Designing a nanobody against an anti-sigma factor antagonist

The starting design is a 126-residue nanobody, modelled against a helix and a neighbouring strand of its target, an anti-sigma factor antagonist from Streptomycetaceae. Nothing here comes from a binding experiment: structures and outcomes alike are computed.

Target sequence: MAPLAVEVRRTPSNAAVCTLSGDLDIETLEPAREALDHLLAQRPPALVVDLGRVDFCDSSGLNLLLQTRMAAAEADLPFHLAALSGPVRHLLELTGAKAVFTIHDTVDAALPADR

Starting nanobody: QVQLQESGGGLVAAGGSLRLSCAASGNILSILSVGWYRQAPGKERELVASITSGGSTRYADSVKGRFTISRDNAKNTVYLAMASLKPEDTAVYYCAARVWNTVSPPYDISVLDTYWGQGTQVTVSS

Structure prediction before any mutation:
């Protein structure tokens, strides 16, 4: 059972960056859900999920990302994915879900006010 | 550090009720959420219910309508009220706290850690 590490930082413009490390799957995702729900409730100018350290992602992990996108859209909150690891990129491509997300090569490219 | 102390487990007949308590001490202001998990022999640990610092609750489908999670902020204690208990609710019940730990300025990075209690046995006889 590989734990999932969740880190959050707030940028100078107060955007929220949530970095996930490890496995994002049915057994490990609950800390990520709690963090993302918490961040959505704070209504930052943008929410960015850094997926560069995600070693594995299953359909439950993808569903969490989709649910977070839907909640962000309902709140008029910009929601971005960044730095996709190979496993995450592959899953998004296989499922066709890549088209529904705003995806950036790096976290810095996803940040709104800094550009 | 957060310390969690569970209590309230025991043996109860099917259809009966129990109330579990999870008392938190230490750095409690950093707690994002407290949850109850359970693990039956030979099974994986599963979420039963959780409550956030803002009061939002979440339940496993198998316990909705029968279990209620609540918080007493004055006592820093989270409760799981279990009613209409079934033999399949038999498990060790664990309290877990999700805690934001700020690692350093100037980066303003927070890490979400999980602290577990020792567990309390709930046994529901048929």
């Amino acid at each position: 059972m590989a734990p999932l590490a969740v880190e959050v930082r707030r940028t100078p413009s107060n955007a929220a960056v949530c970095t996930l490390s490890g496995d994002l799957d049915i057994e490990t995702l609950e800390p990520a859900r709690e963090a993302l729900d918490h961040l959505l409730a704070q209504r930052p100018p943008a929410l960015v999920v850094d997926l560069g350290r995600v070693d594995f992602c299953d359909s439950s992990g993808l569903n969490l990302l989709l649910q977070t996108r839907m909640a962000a859209a309902e709140a008029d909150l910009p929601f971005h994915l960044a730095a996709l690891s190979g496993p995450v990129r592959h899953l998004l491509e296989l499922t066709g879900a890549k088209a529904v997300f705003t995806i950036h090569d790096t976290v810095d490219a996803a940040l709104p006010a800094d550009r | 550090q957060v310390q969690l102390q569970e209590s309230g487990g025991g043996l109860v007949a099917a259809g009966g009720s129990l109330r579990l308590s999870c008392a938190a001490s230490g750095n409690i202001l950093s707690i994002l959420s407290v949850g109850w998990y359970r693990q039956a022999p030979g099974k994986e640990r599963e979420l039963v219910a959780s409550i956030t610092s803002g009061g939002s609750t979440r339940y496993a489908d198998s316990v909705k309508g029968r279990f209620t999670i609540s918080r007493d902020n004055a006592k820093n204690t989270v409760y799981l009220a279990m009613a209409s208990l079934k033999p399949e609710d038999t498990a060790v019940y664990y309290c877990a706290a999700r805690v934001w730990n700020t690692v350093s300025p100037p980066y303003d990075i927070s890490v979400l850690d999980t602290y577990w209690g020792q567990g309390t046995q709930v046994t529901v006889s048929s």

Numbering runs sequentially along each chain, not by an antibody scheme. The binder's CDR3 loop lies along the target strand, pairing backbones with target V6 and V8. Side chains from all three CDRs meet the helix, which carries target E30, P31, R33, E34, A35 and H38.

Every mutation is in the binder. Each trial alters the working design, the best so far, and its mutations are carried forward only if predicted binding improves.

1. R98G and I109V both shorten CDR3 side chains. R98 forms a salt bridge with target E34 and packs against it and P31, while I109 only brushes target E7, V8 and R9. Is this variant a stronger binder? Prediction: no, it is weaker. The model cannot place it reliably on the target. Losing the salt bridge is a plausible cause, but the paired mutations cannot be separated here.

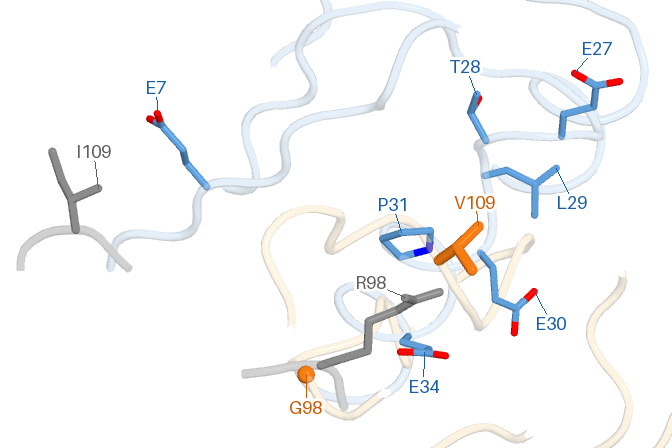
R98G and I109V, overlaid on the earlier pose near target E7, P31 and E34, with old side chains gray, new ones orange and target residues blue. Each close-up shows one of several predicted models, with close polar atoms joined by dashes; only those that persist from model to model count as bonds in the text.

2. R58Y is paired with V111L. In CDR2, R58 makes a salt bridge to target E30 and rests against the like-charged R33; in CDR3, V111 lies against target E7. Is binding lost? Prediction: yes, it declines. No dependable bound structure emerges. Tyrosine cannot replace the charge pair, though the bulkier leucine could also contribute.

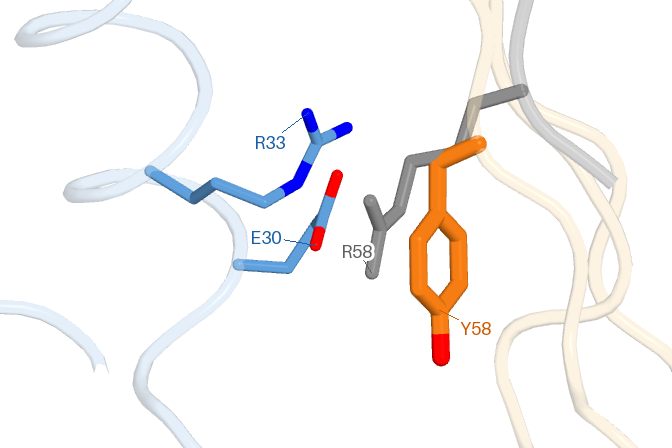
R58Y beside target E30 and R33.

3. R98S puts a small, neutral side chain in place of the arginine that meets target P31 and E34. Would it strengthen the binder's grip? Prediction: no, it weakens it. The binding position becomes uncertain with this mutation alone, suggesting that E34 needs a long, positively charged partner.

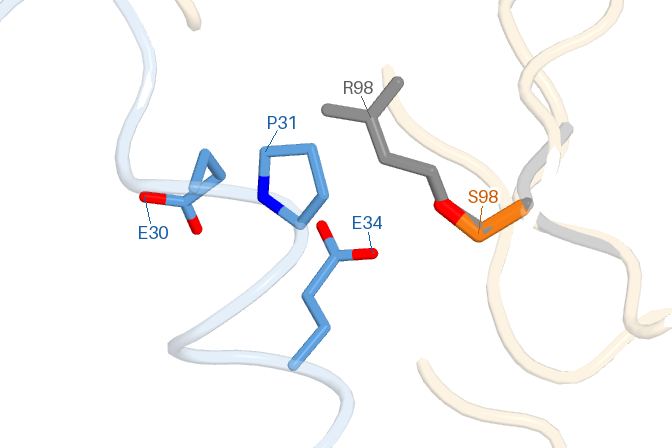
R98S, overlaid on the earlier pose near target E30, P31 and E34.

4. S110Y adds an aromatic ring at a CDR3 position whose backbone hydrogen-bonds to that of target V8. Claim: the variant and the working design bind about equally. True or false? Prediction: false; the variant binds better, and S110Y is kept. The backbone bond remains and no new contact explains the gain. Tyrosine favors extended strands, so it may steady this stretch of the loop.

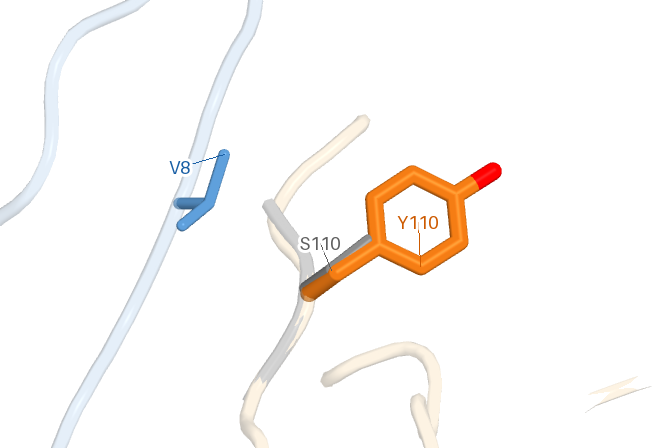
S110Y beside target V8.

5. D108N removes a negative charge from a CDR3 residue that grazes target V8, R9 and R10. Does it make a stronger binder? Prediction: no, a weaker one. Asparagine grazes the same residues, so the contacts offer no explanation. The loop may miss a longer-range attraction to the target's arginines.

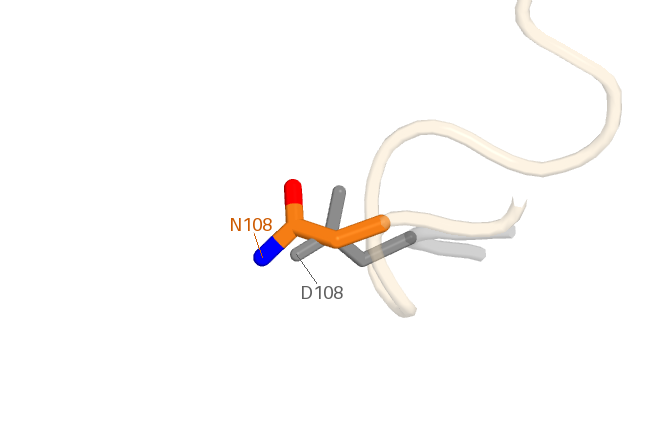
D108N, with no target residue close enough to be drawn.

6. R58Y now comes alone, replacing the arginine that pairs with target E30 and leans on R33. Is binding lost? Prediction: yes, it falls sharply. The model finds no convincing placement, so V111L is not needed for a loss. The attraction to E30 apparently outweighs any repulsion from R33.

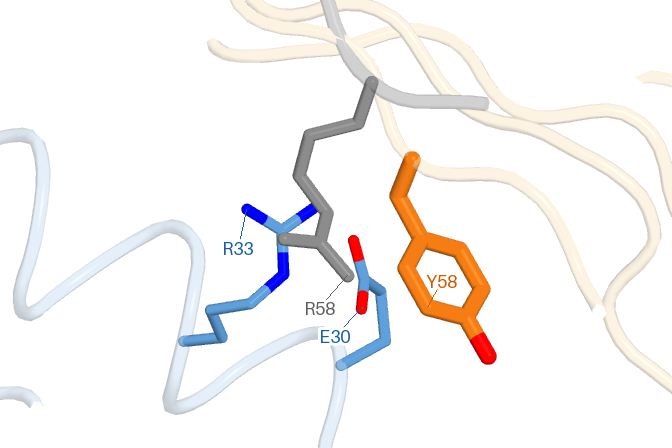
R58Y near target E30 and R33.

7. L32T makes a CDR1 side chain shorter and more polar. The leucine nestles against target E34 and H38. Would threonine tighten the grip? Prediction: no, it loosens it. T32 holds no lasting contact with the target, and binder L112 also stops packing against target V6. Threonine probably lacks the nonpolar reach to cover this part of the helix.

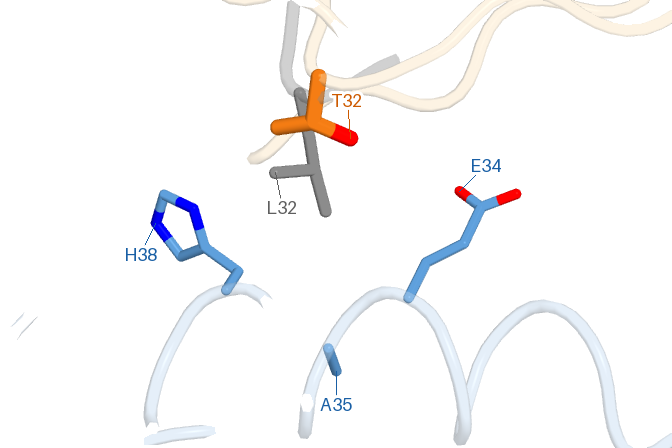
L32T near target E34, A35 and H38.

8. L112M changes a CDR3 leucine that packs between target V6 and P31 and shares a backbone hydrogen bond with V6. Claim: binding stays about the same. True or false? Prediction: false; the variant binds worse. Methionine keeps the backbone bond and the P31 contact, but its side chain leaves V6 for target E34 and A35. Leucine's branched shape seems to fit better between strand and helix.

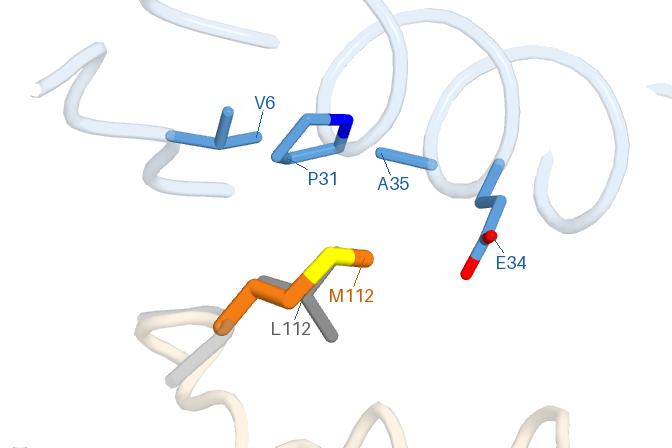
L112M among target V6, P31, E34 and A35.

9. I109F enlarges a CDR3 residue that, in the working design, rests on target E7 and R9. Is the variant a stronger binder? Prediction: no, it is far weaker. Its position on the target is unresolved. A rigid ring may fit poorly between these long side chains and disturb the strand pairing.

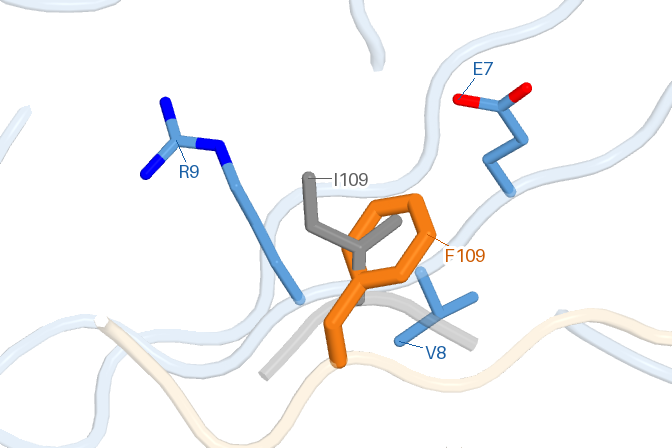
I109F beside target E7, V8 and R9.

10. N101R adds a positive charge at a CDR3 position that has no persistent target contact. Is binding lost? Prediction: no, there is a large gain, and N101R joins S110Y in the working design. The arginine makes no stable contact either, although binder Y110 now packs against target V8. The effect may be indirect, through loop shape or a distant attraction to the acidic residues of the helix.

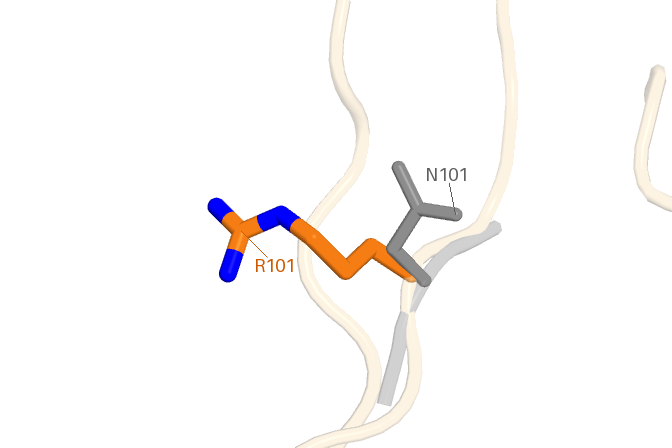
N101R, with no target residue near enough to be shown.

11. R98H places a histidine where arginine touches target P31 and forms the salt bridge to E34. Would it strengthen the grip? Prediction: no, it weakens it greatly. No trustworthy complex is obtained. Histidine is shorter and mostly uncharged at neutral pH, so, like glycine and serine, it probably cannot sustain the bridge.

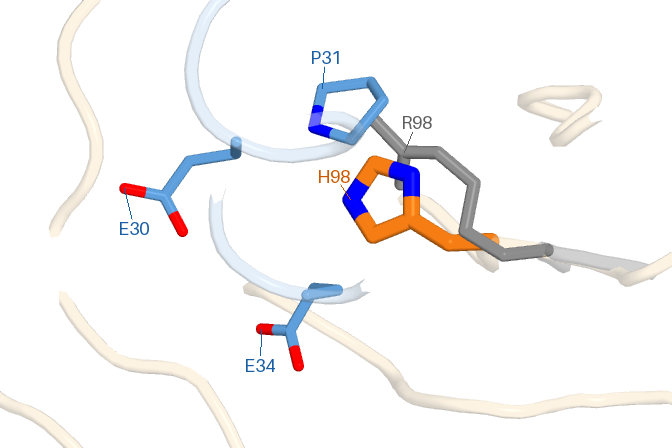
R98H near target E30, P31 and E34.

12. S33N swaps a hydroxyl for an amide in CDR1, where the serine hydrogen-bonds to target E34. Claim: the two designs bind about equally. True or false? Prediction: false; the variant binds much worse. The model cannot settle on how it docks. Asparagine can also donate hydrogen bonds, but it may be too large for a site where binder L32 and R98 meet the same glutamate.

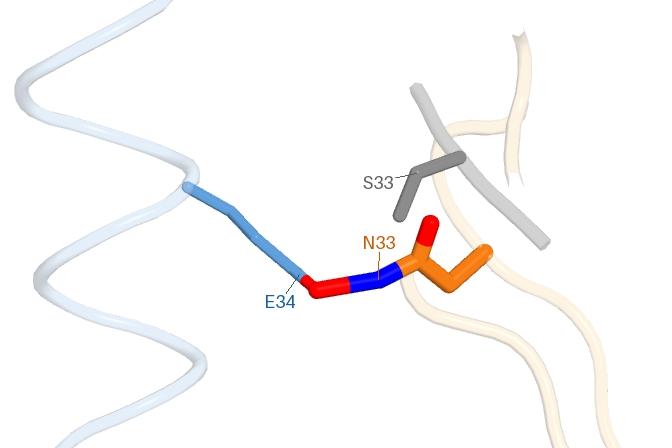
S33N beside target E34.

13. L112Y introduces a ring at the leucine that touches target V6 and P31 and pairs backbones with V6. Is this a stronger binder? Prediction: no, a much weaker one. The bound arrangement is left in doubt. Taken with the methionine result, this suggests a site that suits leucine's shape and has little room for a tyrosine.

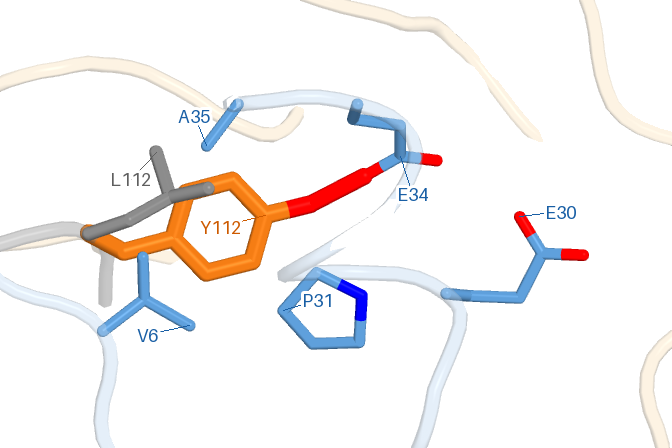
L112Y among target V6, P31, E34 and A35.

14. L32Y enlarges the CDR1 leucine lying against target E34 and H38. Is binding lost? Prediction: yes, it drops steeply. Tyrosine keeps the E34 contact but not H38. Elsewhere, binder R58 loses its salt bridge to target E30, and binder V111 comes away from target E7. The ring may shift the whole nanobody; since threonine also misses H38, an intermediate size seems to fit best.

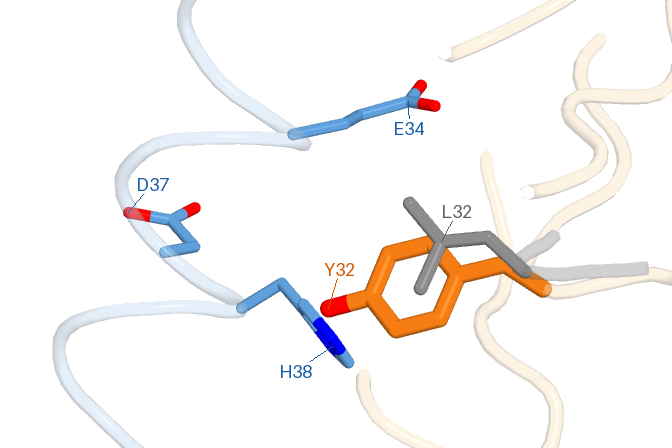
L32Y near target E34, D37 and H38.

15. R98H and Y107R together move an arginine within CDR3. R98 engages target P31 and E34, while Y107 lies on target R9, T11 and P12. Would the pair improve the grip? Prediction: no, it weakens it considerably. The variant has no reliable placement. R98H alone already causes a large predicted loss, so this shows only that Y107R does not rescue it.

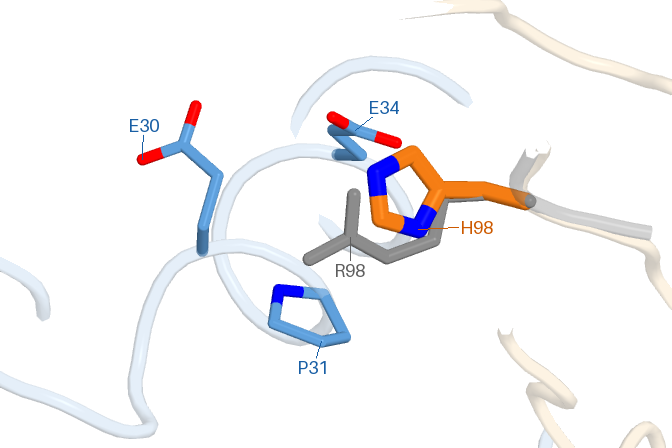
R98H, overlaid on the earlier pose near target E30, P31 and E34.

16. W100G and L112V trim nonpolar side chains in CDR3. W100 spans target V8, A35 and H38; L112 packs against target V6 and P31 and bonds to the V6 backbone. Claim: binding is roughly unchanged. True or false? Prediction: false; the variant binds far worse. The model gives no credible complex. Both mutations probably uncover the hydrophobic surface between strand and helix, but their shares of the loss are unknown.

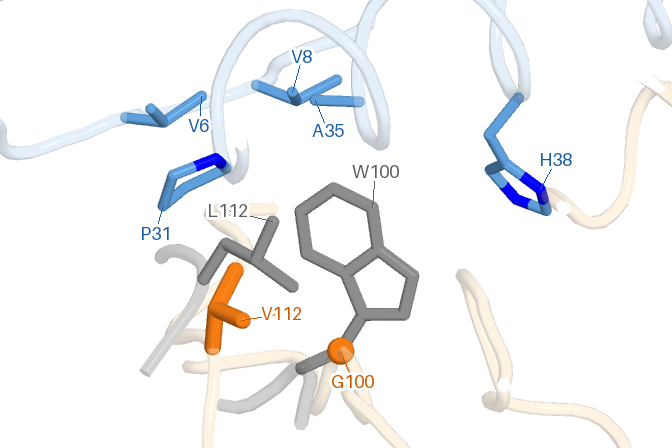
W100G and L112V near target V6, V8, P31, A35 and H38.

17. P106E and D108N shift a negative charge along CDR3. P106 has no regular target contact, and D108 only skims target V8, R9 and R10. Is the variant a stronger binder? Prediction: yes, it is stronger, and both mutations are kept. N108 now packs against target R10 and forms a backbone hydrogen bond with it. E106 makes no lasting contact, and binder Y110 loses its packing on target V8. Replacing proline may free the loop to extend the strand pairing while restoring the charge that D108N removes. Still, neither mutation can take sole credit: P106E is never tried alone, and D108N alone lowers predicted binding in an earlier design lacking N101R.

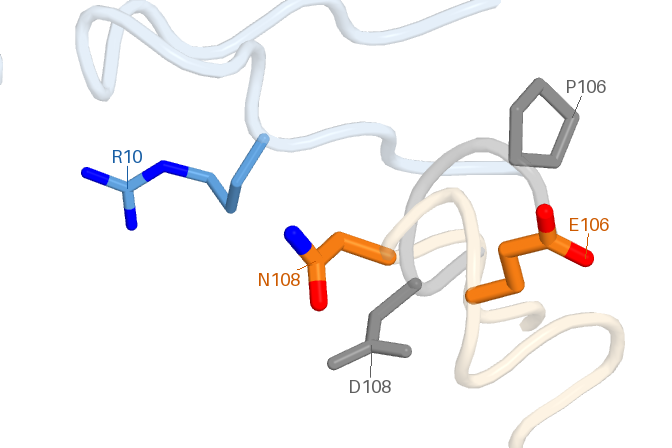
D108N and P106E, with target R10.

The best design overall carries N101R, P106E, D108N and S110Y. It is predicted to bind far better than the starting nanobody, and its interface is modelled with confidence.

Final nanobody: QVQLQESGGGLVAAGGSLRLSCAASGNILSILSVGWYRQAPGKERELVASITSGGSTRYADSVKGRFTISRDNAKNTVYLAMASLKPEDTAVYYCAARVWRTVSPEYNIYVLDTYWGQGTQVTVSS

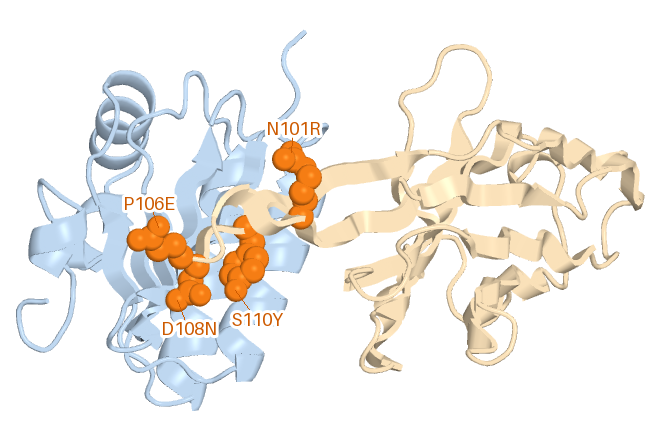
The whole final complex, with the target pale blue, the binder pale orange and side chains that differ from the start as orange spheres.

What does this target want from a binder? On the helix, the predictions favor arginines at binder positions 58 and 98 to pair with target E30 and E34, a small hydrogen-bond donor such as serine at 33, and a medium-sized leucine at 32 against E34 and H38. Between helix and strand, they favor leucine at 112 and probably a large aromatic at 100, though W100 is only changed as part of a pair.

Along the strand, they favor backbone pairing from binder positions 108, 110 and 112 to target R10, V8 and V6, with isoleucine at 109 and tyrosine at 110. Arginine at 101, and glutamate at 106 together with asparagine at 108, also improve predicted binding, although neither 101 nor 106 holds a steady contact. The predictions argue against removing either salt bridge, shrinking L32, enlarging S33, or putting aromatic rings at 32, 109 or 112.